Scientist: The target is a DUF5615 domain-containing protein: MKFLVDAQLPPGLCDWLREKGHEAIHVRDLGEQVFTDIRIAQILEAEQSILLSKDEDFVTLRLPDRFAFLWLRCGNISNRGLAAWLELEWVSVERRLDAGARFITLR

The starting minibinder is: QKKKSKKERLKFVKQVLENEVDELSAQGPKSDEEIFEFFLNEGVAEEEGITFEEFVEILKNSKNPLLRKLAKAIKSSKYKKEYEKELKEYLKNQ

Modelled complex:
């Protein structure tokens, strides 16, 4: 699967996703350094990629179901804590995304 | 740091609940009790400070028939009591 990792998440999460066998890019590594949320939504739709983000604004911007969104509701967490927290649920998340889920919340 | 108005919070919560029930129902049939408990466990409405009455109104006015059905099913005081307990916990931790 192909992931786009939002600016508020650590770039090292892309390496974690690649170790899990996925393609991943961080928003900071796109050709333009500053993107609006609307522009990010357009890229996600065109690339058919999955957004990882803490930002609730993407809930409404994905209408009408323009892209898959993994909404991370974890609050403030260390980079190591984030990966460990994701690891706990990751097999289930992968299975759901692979089965065609387009909206997943993790808390 | 722009705060959402009450109207914006209601719209946001409605969208989250509609997304969540769509994903739940794709996993197979779900009872009204199961859907309600899922929403309580996710806590999105409570985090936005939505009252139980506002929560029911969101469900009742949804385009999704499962949510309209749920609105009818949760009229008893048991559900309100459960919801308000969770809401108080979120408000206390704000």
């Amino acid at each position: 699967m192909k992931f786009l990792v939002d600016a508020q998440l650590p770039p090292g999460l892309c390496d974690w996703l690649r170790e899990k066998g996925h393609e991943a890019i961080h928003v900071r590594d796109l050709g333009e350094q500053v993107f609006t949320d609307i522009r990010i939504a357009q890229i996600l739709e065109a690339e058919q990629s999955i957004l990882l983000s803490k930002d609730e604004d993407f809930v409404t911007l994905r209408l009408p179901d323009r892209f898959a969104f993994l909404w991370l509701r974890c609050g403030n967490i260390s980079n190591r804590g984030l990966a460990a927290w994701l690891e706990l649920e990751w097999v289930s998340v992968e299975r759901r995304l692979d089965a065609g889920a387009r909206f997943i919340t993790l808390r | 740091q722009k705060k959402k108005s009450k109207k914006e919070r209601l719209k946001f919560v409605k969208q989250v609940l509609e997304n969540e029930v769509d994903e739940l129902s794709a996993q197979g049939p779900k009872s009204d009790e199961e859907i309600f408990e899922f929403f309580l466990n996710e806590g999105v409405a409570e985090e936005e400070g939505i009252t139980f009455e506002e929560f029911v109104e969101i469900l009742k006015n949804s385009k999704n028939p499962l949510l309209r059905k749920l609105a009818k099913a949760i009229k008893s005081s048991k559900y309100k009591k459960e919801y308000e307990k969770e809401l108080k916990e979120y408000l206390k931790n704000q």

Colleague: All the structures and effects here are model predictions, untested by experiment.

Scientist: The first step is Asn19Leu with Glu42Asn. Binder Asn19, in helix 1, rests on target Phe103; Glu42, in helix 2, bonds to target Arg73, Thr105 and Arg107. How does affinity change?

Colleague: Predicted affinity rises, making this the baseline. Leu19 touches both target Leu63 and Phe103, probably suiting that nonpolar patch better. Asn42 keeps hydrogen bonds to Arg73 and Thr105, but loses the Arg73 salt bridge and the Arg107 bond. Either mutation could be responsible.

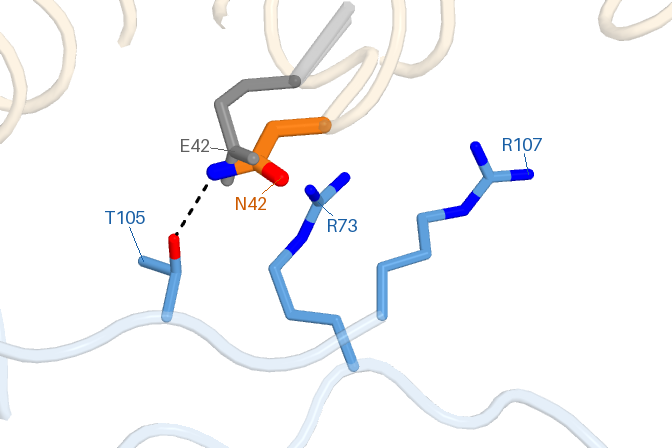
Glu42Asn, with the old side chain gray, the new one orange, and target Arg73, Thr105 and Arg107 blue. Throughout, dashed lines are the polar contacts of just the one model drawn; the discussion ignores those that don't recur across predictions.

Scientist: Binder Phe12 lies against target Glu56, Val59 and Trp71, Asn41 grazes Arg107, and Glu48, in helix 3, sits near Glu56. Is Phe12Leu with Asn41Asp and Glu48Tyr better, worse or equivalent?

Colleague: A better predicted binder, so all three carry forward. Leu12 gives up target Trp71, Tyr48 takes up that contact, and Asp41's backbone bonds to target Arg107. Removing the repulsion between binder Glu48 and target Glu56 may contribute.

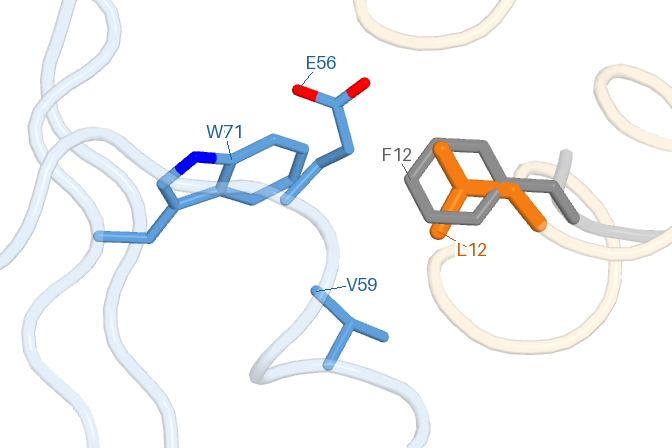
Phe12Leu beside target Glu56, Val59 and Trp71.

Scientist: Binder Glu23 touches target Ala101 and Phe103 and hydrogen-bonds to the backbone of Arg102 and Phe103. Binder Asp41 bonds to Arg107, and Val44 meets Arg73. Is Glu23Arg with Asp41Asn and Val44Ile worth synthesizing for tighter binding?

Colleague: No, it is predicted to bind far worse. No reliable complex emerges. Arginine probably cannot replace glutamate as a hydrogen-bond acceptor for the target backbone.

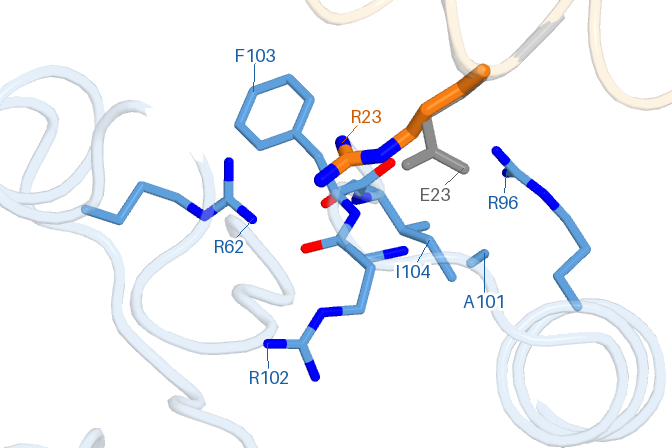
Glu23Arg overlaid on the baseline pose, near target Arg96, Arg102 and Phe103.

Scientist: Binder Glu20 skims target Phe103 and Thr105, Glu47 pairs with Arg73, and Tyr90, in helix 6, hydrogen-bonds to Arg107. Do Glu20Phe, Glu47Ala and Tyr90Phe favour binding?

Colleague: They strongly disfavour it in the prediction. The binder's placement becomes uncertain, perhaps because two polar groups that hold target arginines disappear.

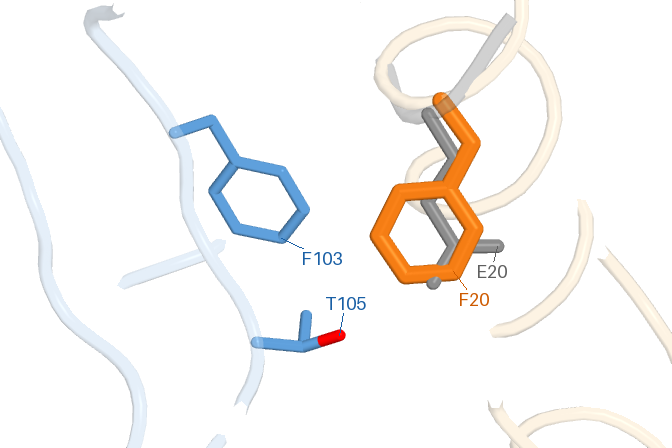
Glu20Phe overlaid on the baseline pose, beside target Phe103 and Thr105.

Scientist: Binder Gln15 meets target Thr60 and Leu63, Asp41 bonds to Arg107, and Tyr48 leans on Trp71. Do Gln15Glu, Asp41Glu and Tyr48Ile hurt?

Colleague: Yes, predicted binding suffers badly. Glu15 keeps the hydrogen bond to target Thr60, but Glu41 hardly reaches Arg107 and Ile48 finds no lasting partner. Isoleucine may be too short to cover target Trp71.

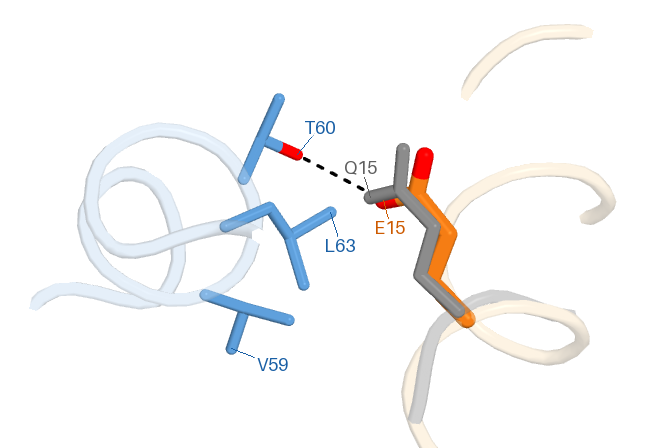
Gln15Glu with target Val59, Thr60 and Leu63.

Scientist: Binder Gln1 has no stable contact, Leu19 sits on target Leu63 and Phe103, and Glu20 brushes Phe103 and Thr105. What do Gln1Met, Leu19Tyr and Glu20Asp do to affinity?

Colleague: Predicted affinity falls sharply. There is no dependable arrangement to inspect, though tyrosine may be too bulky for leucine's place.

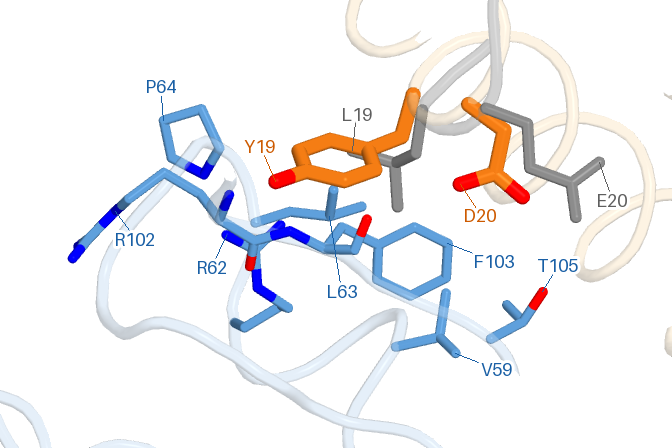
Leu19Tyr and Glu20Asp overlaid on the baseline pose, near target Leu63, Phe103 and Thr105.

Scientist: How do Glu20Met, Phe38Tyr and Tyr90Glu compare with the baseline? Binder Glu20 skims target Phe103 and Thr105, Phe38 has no regular partner, and Tyr90 lies against Arg107 and bonds to it.

Colleague: They give a far better predicted binder, which becomes the baseline. Binder Glu90 and Glu47 both gain salt bridges to target Arg107, although Asp41's backbone bond goes. Met20 stays peripheral, and Tyr38 just reaches target Arg96. Charge pairing is a plausible reason, but no mutation is isolated.

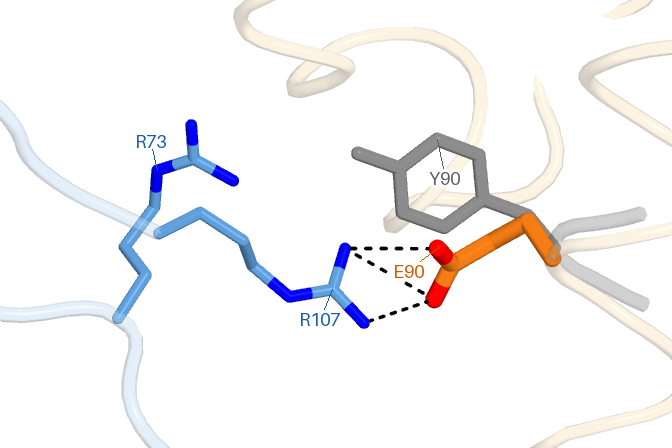
Tyr90Glu with target Arg73 and Arg107.

Scientist: Binder Leu19 spans target Leu63 and Phe103, and Glu90 pairs with Arg107. Is Leu19Ile with Glu90Asn worth making?

Colleague: No, expect much weaker binding. Ile19 keeps both neighbours, but Asn90 offers target Arg107 only a hydrogen bond, and binder Glu47 also loses its bridge there. That arginine seems to prefer charged partners.

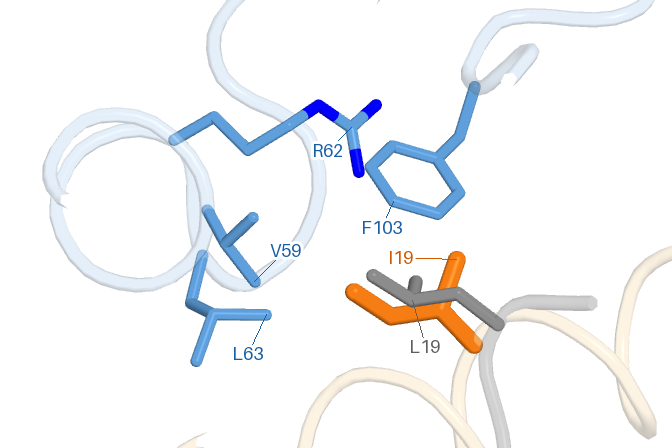
Leu19Ile among target Val59, Leu63 and Phe103.

Scientist: Binder Gln15 bonds to target Thr60, while Glu23 touches Ala101 and Phe103 and bonds to Arg102's backbone. Does Gln15Glu with Glu23Ile favour binding or disfavour it?

Colleague: It heavily disfavours predicted binding. The binder has no clear position, possibly because isoleucine's side chain cannot hydrogen-bond to the target backbone.

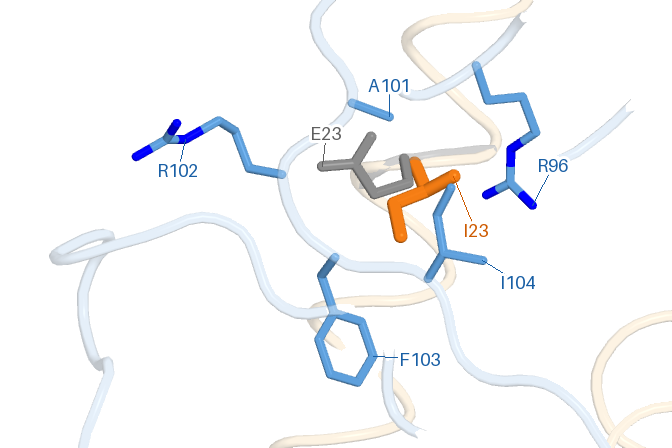
Glu23Ile overlaid on the baseline pose, with target Ala101, Arg102 and Phe103.

Scientist: Binder Leu12 contacts target Glu56 and Val59, Glu23 holds Arg102's backbone, and Tyr48 covers Trp71. Do Leu12Trp, Glu23Asp and Tyr48Leu hurt binding?

Colleague: Yes, severely, according to the prediction. No convincing complex forms. Aspartate keeps the charge but may lack the reach, while tryptophan could crowd its site and leucine removes an aromatic contact.

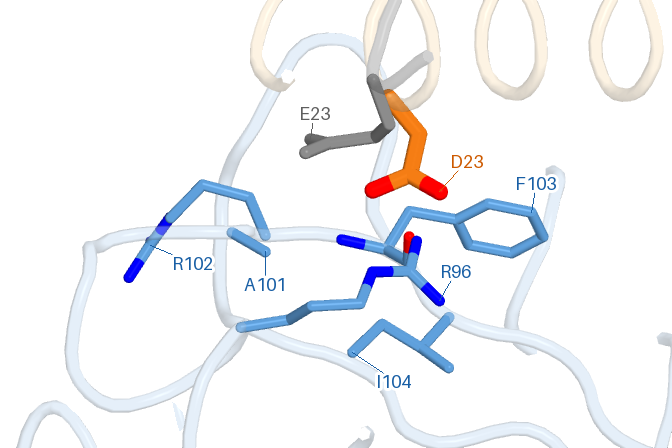
Glu23Asp overlaid on the baseline pose, near target Ala101, Arg102 and Phe103.

Scientist: Binder Lys4, in a loop, touches target Glu56 and pairs with Asp57; Asn42 bonds to target Arg73 and Thr105. How does affinity respond to Lys4Thr and Asn42Lys?

Colleague: Computed affinity drops steeply. The geometry is unresolved, but threonine cannot keep the salt bridge, and Lys42 would probably be repelled by target Arg73.

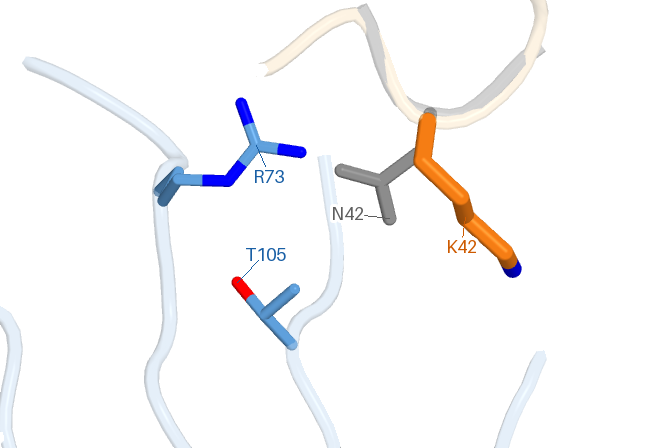
Asn42Lys overlaid on the baseline pose, beside target Arg73 and Thr105.

Scientist: Binder Leu19 rests on target Leu63 and Phe103, and loop residue Gly43 grazes Arg73 and Arg107. Is Leu19Phe with Gly43Asn better, worse or equivalent?

Colleague: A far worse predicted binder. Its contacts cannot be assigned reliably. The ring may fit poorly, or the loop may need glycine's flexibility.

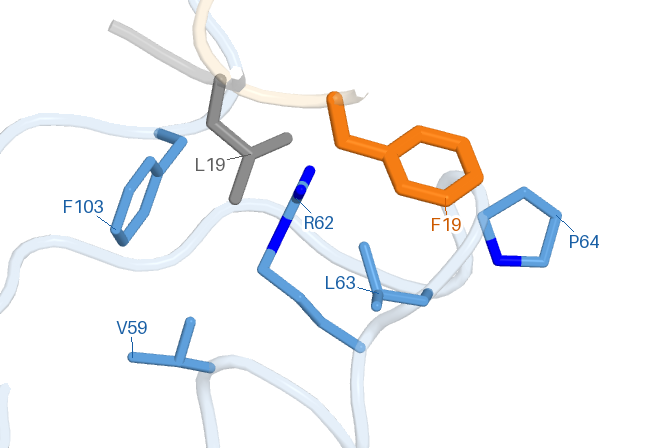
Leu19Phe with target Val59, Leu63 and Phe103.

Scientist: Binder Glu23 bonds to target Arg102's backbone, Gln27 brushes Arg96, and Val44 nestles against Trp71 and Arg73. Would Glu23Met with Gln27Gly and Val44Ile merit synthesis?

Colleague: No, binding is expected to be far weaker. No trustworthy placement appears. Methionine lacks the carboxylate, glycine may loosen helix 1, and isoleucine may crowd its neighbours.

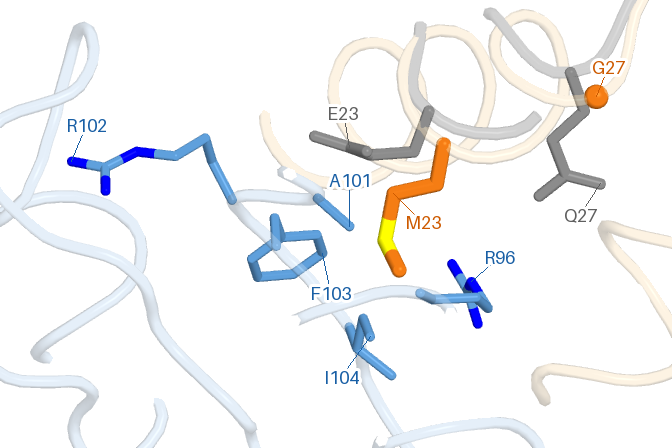
Glu23Met and Gln27Gly overlaid on the baseline pose, near target Arg96, Arg102 and Phe103.

Scientist: Binder Lys4 pairs with target Asp57, Asn42 bonds to Arg73 and Thr105, and Glu90 pairs with Arg107. Do Lys4His, Asn42Gln and Glu90Gln favour binding?

Colleague: They disfavour it in the model. His4 hydrogen-bonds to target Glu56, and Gln42 to Arg73, Thr105 and Arg107. However, binder positions 4, 47 and 90 each lose a salt bridge, and a new one from binder Glu86 to target Arg107 apparently cannot compensate.

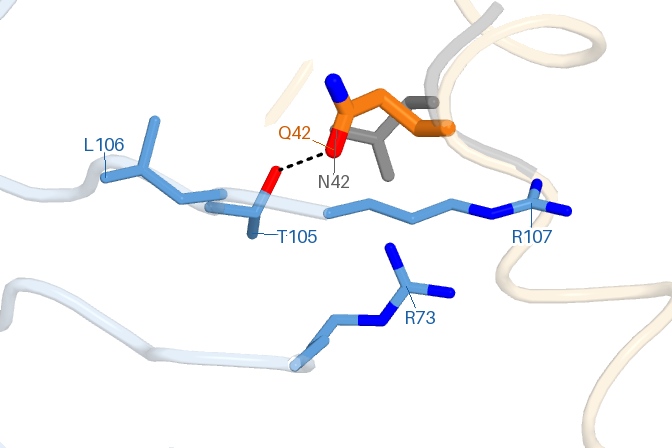
Asn42Gln among target Arg73, Thr105 and Arg107.

Scientist: Binder Leu19 and Glu23 both touch target Phe103, and Tyr38 skims Arg96. Do Leu19Met, Glu23Phe and Tyr38Gly do harm?

Colleague: Yes, predicted binding is much poorer. The binder finds no settled position. Losing Glu23's bond to the target backbone is again a suspect, and glycine could destabilize helix 2.

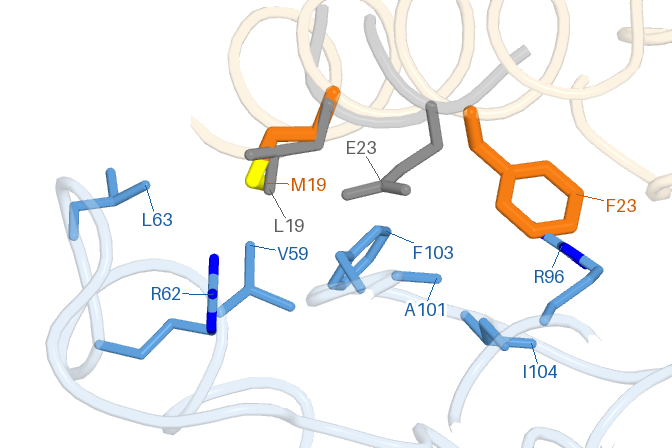
Glu23Phe and Leu19Met overlaid on the baseline pose, with target Leu63, Ala101 and Phe103.

Scientist: Binder Leu19 covers target Leu63 and Phe103, while Glu47 lies along Arg73 and Arg107, pairing with both. What happens to affinity with Leu19Asp and Glu47Asp?

Colleague: Predicted affinity falls a long way. Asp19 gains a salt bridge to target Arg62 but leaves Leu63, and Asp47 keeps its bridges but loses the close packing. Charge pairing seemingly cannot replace that nonpolar contact.

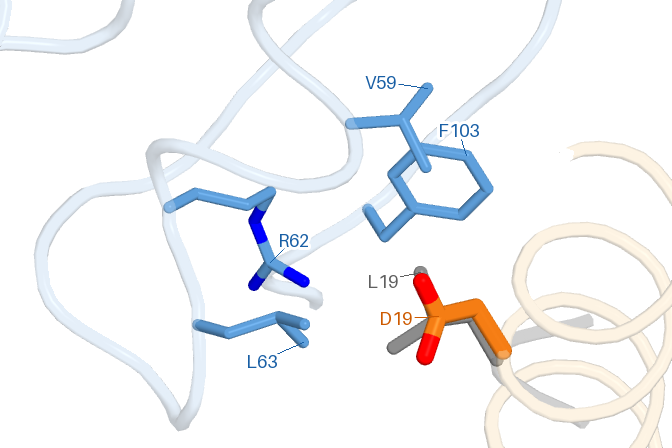
Leu19Asp beside target Arg62, Leu63 and Phe103.

Scientist: With binder Leu19 on target Leu63 and Phe103, and Asn42 bonded to Arg73 and Thr105, how do you rate Leu19Ala plus Asn42Gly?

Colleague: A much worse binder, by prediction. Its position is indeterminate, plausibly because trimming both side chains removes packing and hydrogen bonds together.

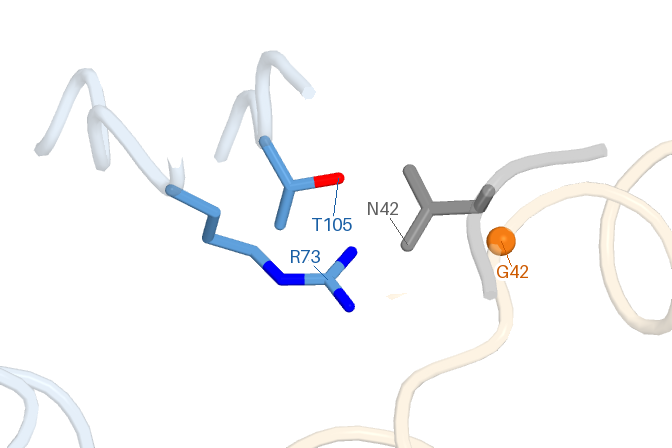
Asn42Gly with target Arg73 and Thr105.

Scientist: Which design is best overall?

Colleague: The baseline from step seven, predicted to bind far better than the start, with a confidently modelled interface. It carries Phe12Leu, Asn19Leu, Glu20Met, Phe38Tyr, Asn41Asp, Glu42Asn, Glu48Tyr and Tyr90Glu.

Its sequence is: QKKKSKKERLKLVKQVLELMVDELSAQGPKSDEEIFEYFLDNGVAEEYGITFEEFVEILKNSKNPLLRKLAKAIKSSKYKKEYEKELKEELKNQ

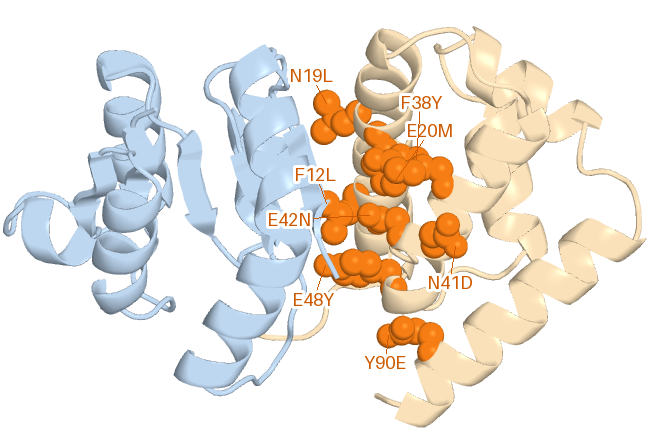
The whole final complex, with the target pale blue, the binder pale orange and side chains that differ from the start as orange spheres.

Scientist: What does this target want from a binder?

Colleague: The predictions favour nonpolar cover for target Val59, Leu63, Trp71 and Phe103, supplied by binder Leu12, Val16 and Leu19 in helix 1 and Val44 and Tyr48 in helix 3. Around that patch, they favour glutamates at binder positions 47 and 90 for target Arg107, with Glu47 also holding Arg73. Binder Glu23 bonds to the target backbone at Arg102, and the small, neutral Asn42 to target Arg73 and Thr105. Binder Lys4 adds a salt bridge to target Asp57, and Gln15 a hydrogen bond to target Thr60.

The predictions argue against replacing binder Glu23, even with aspartate, or exchanging Leu19 for something aromatic, tiny or charged; even isoleucine and methionine appear only in losing variants. They also discourage lysine or glycine at 42, a neutral residue at 90, and losing the ring at 48. Since every step combines mutations, each of these preferences remains an inference.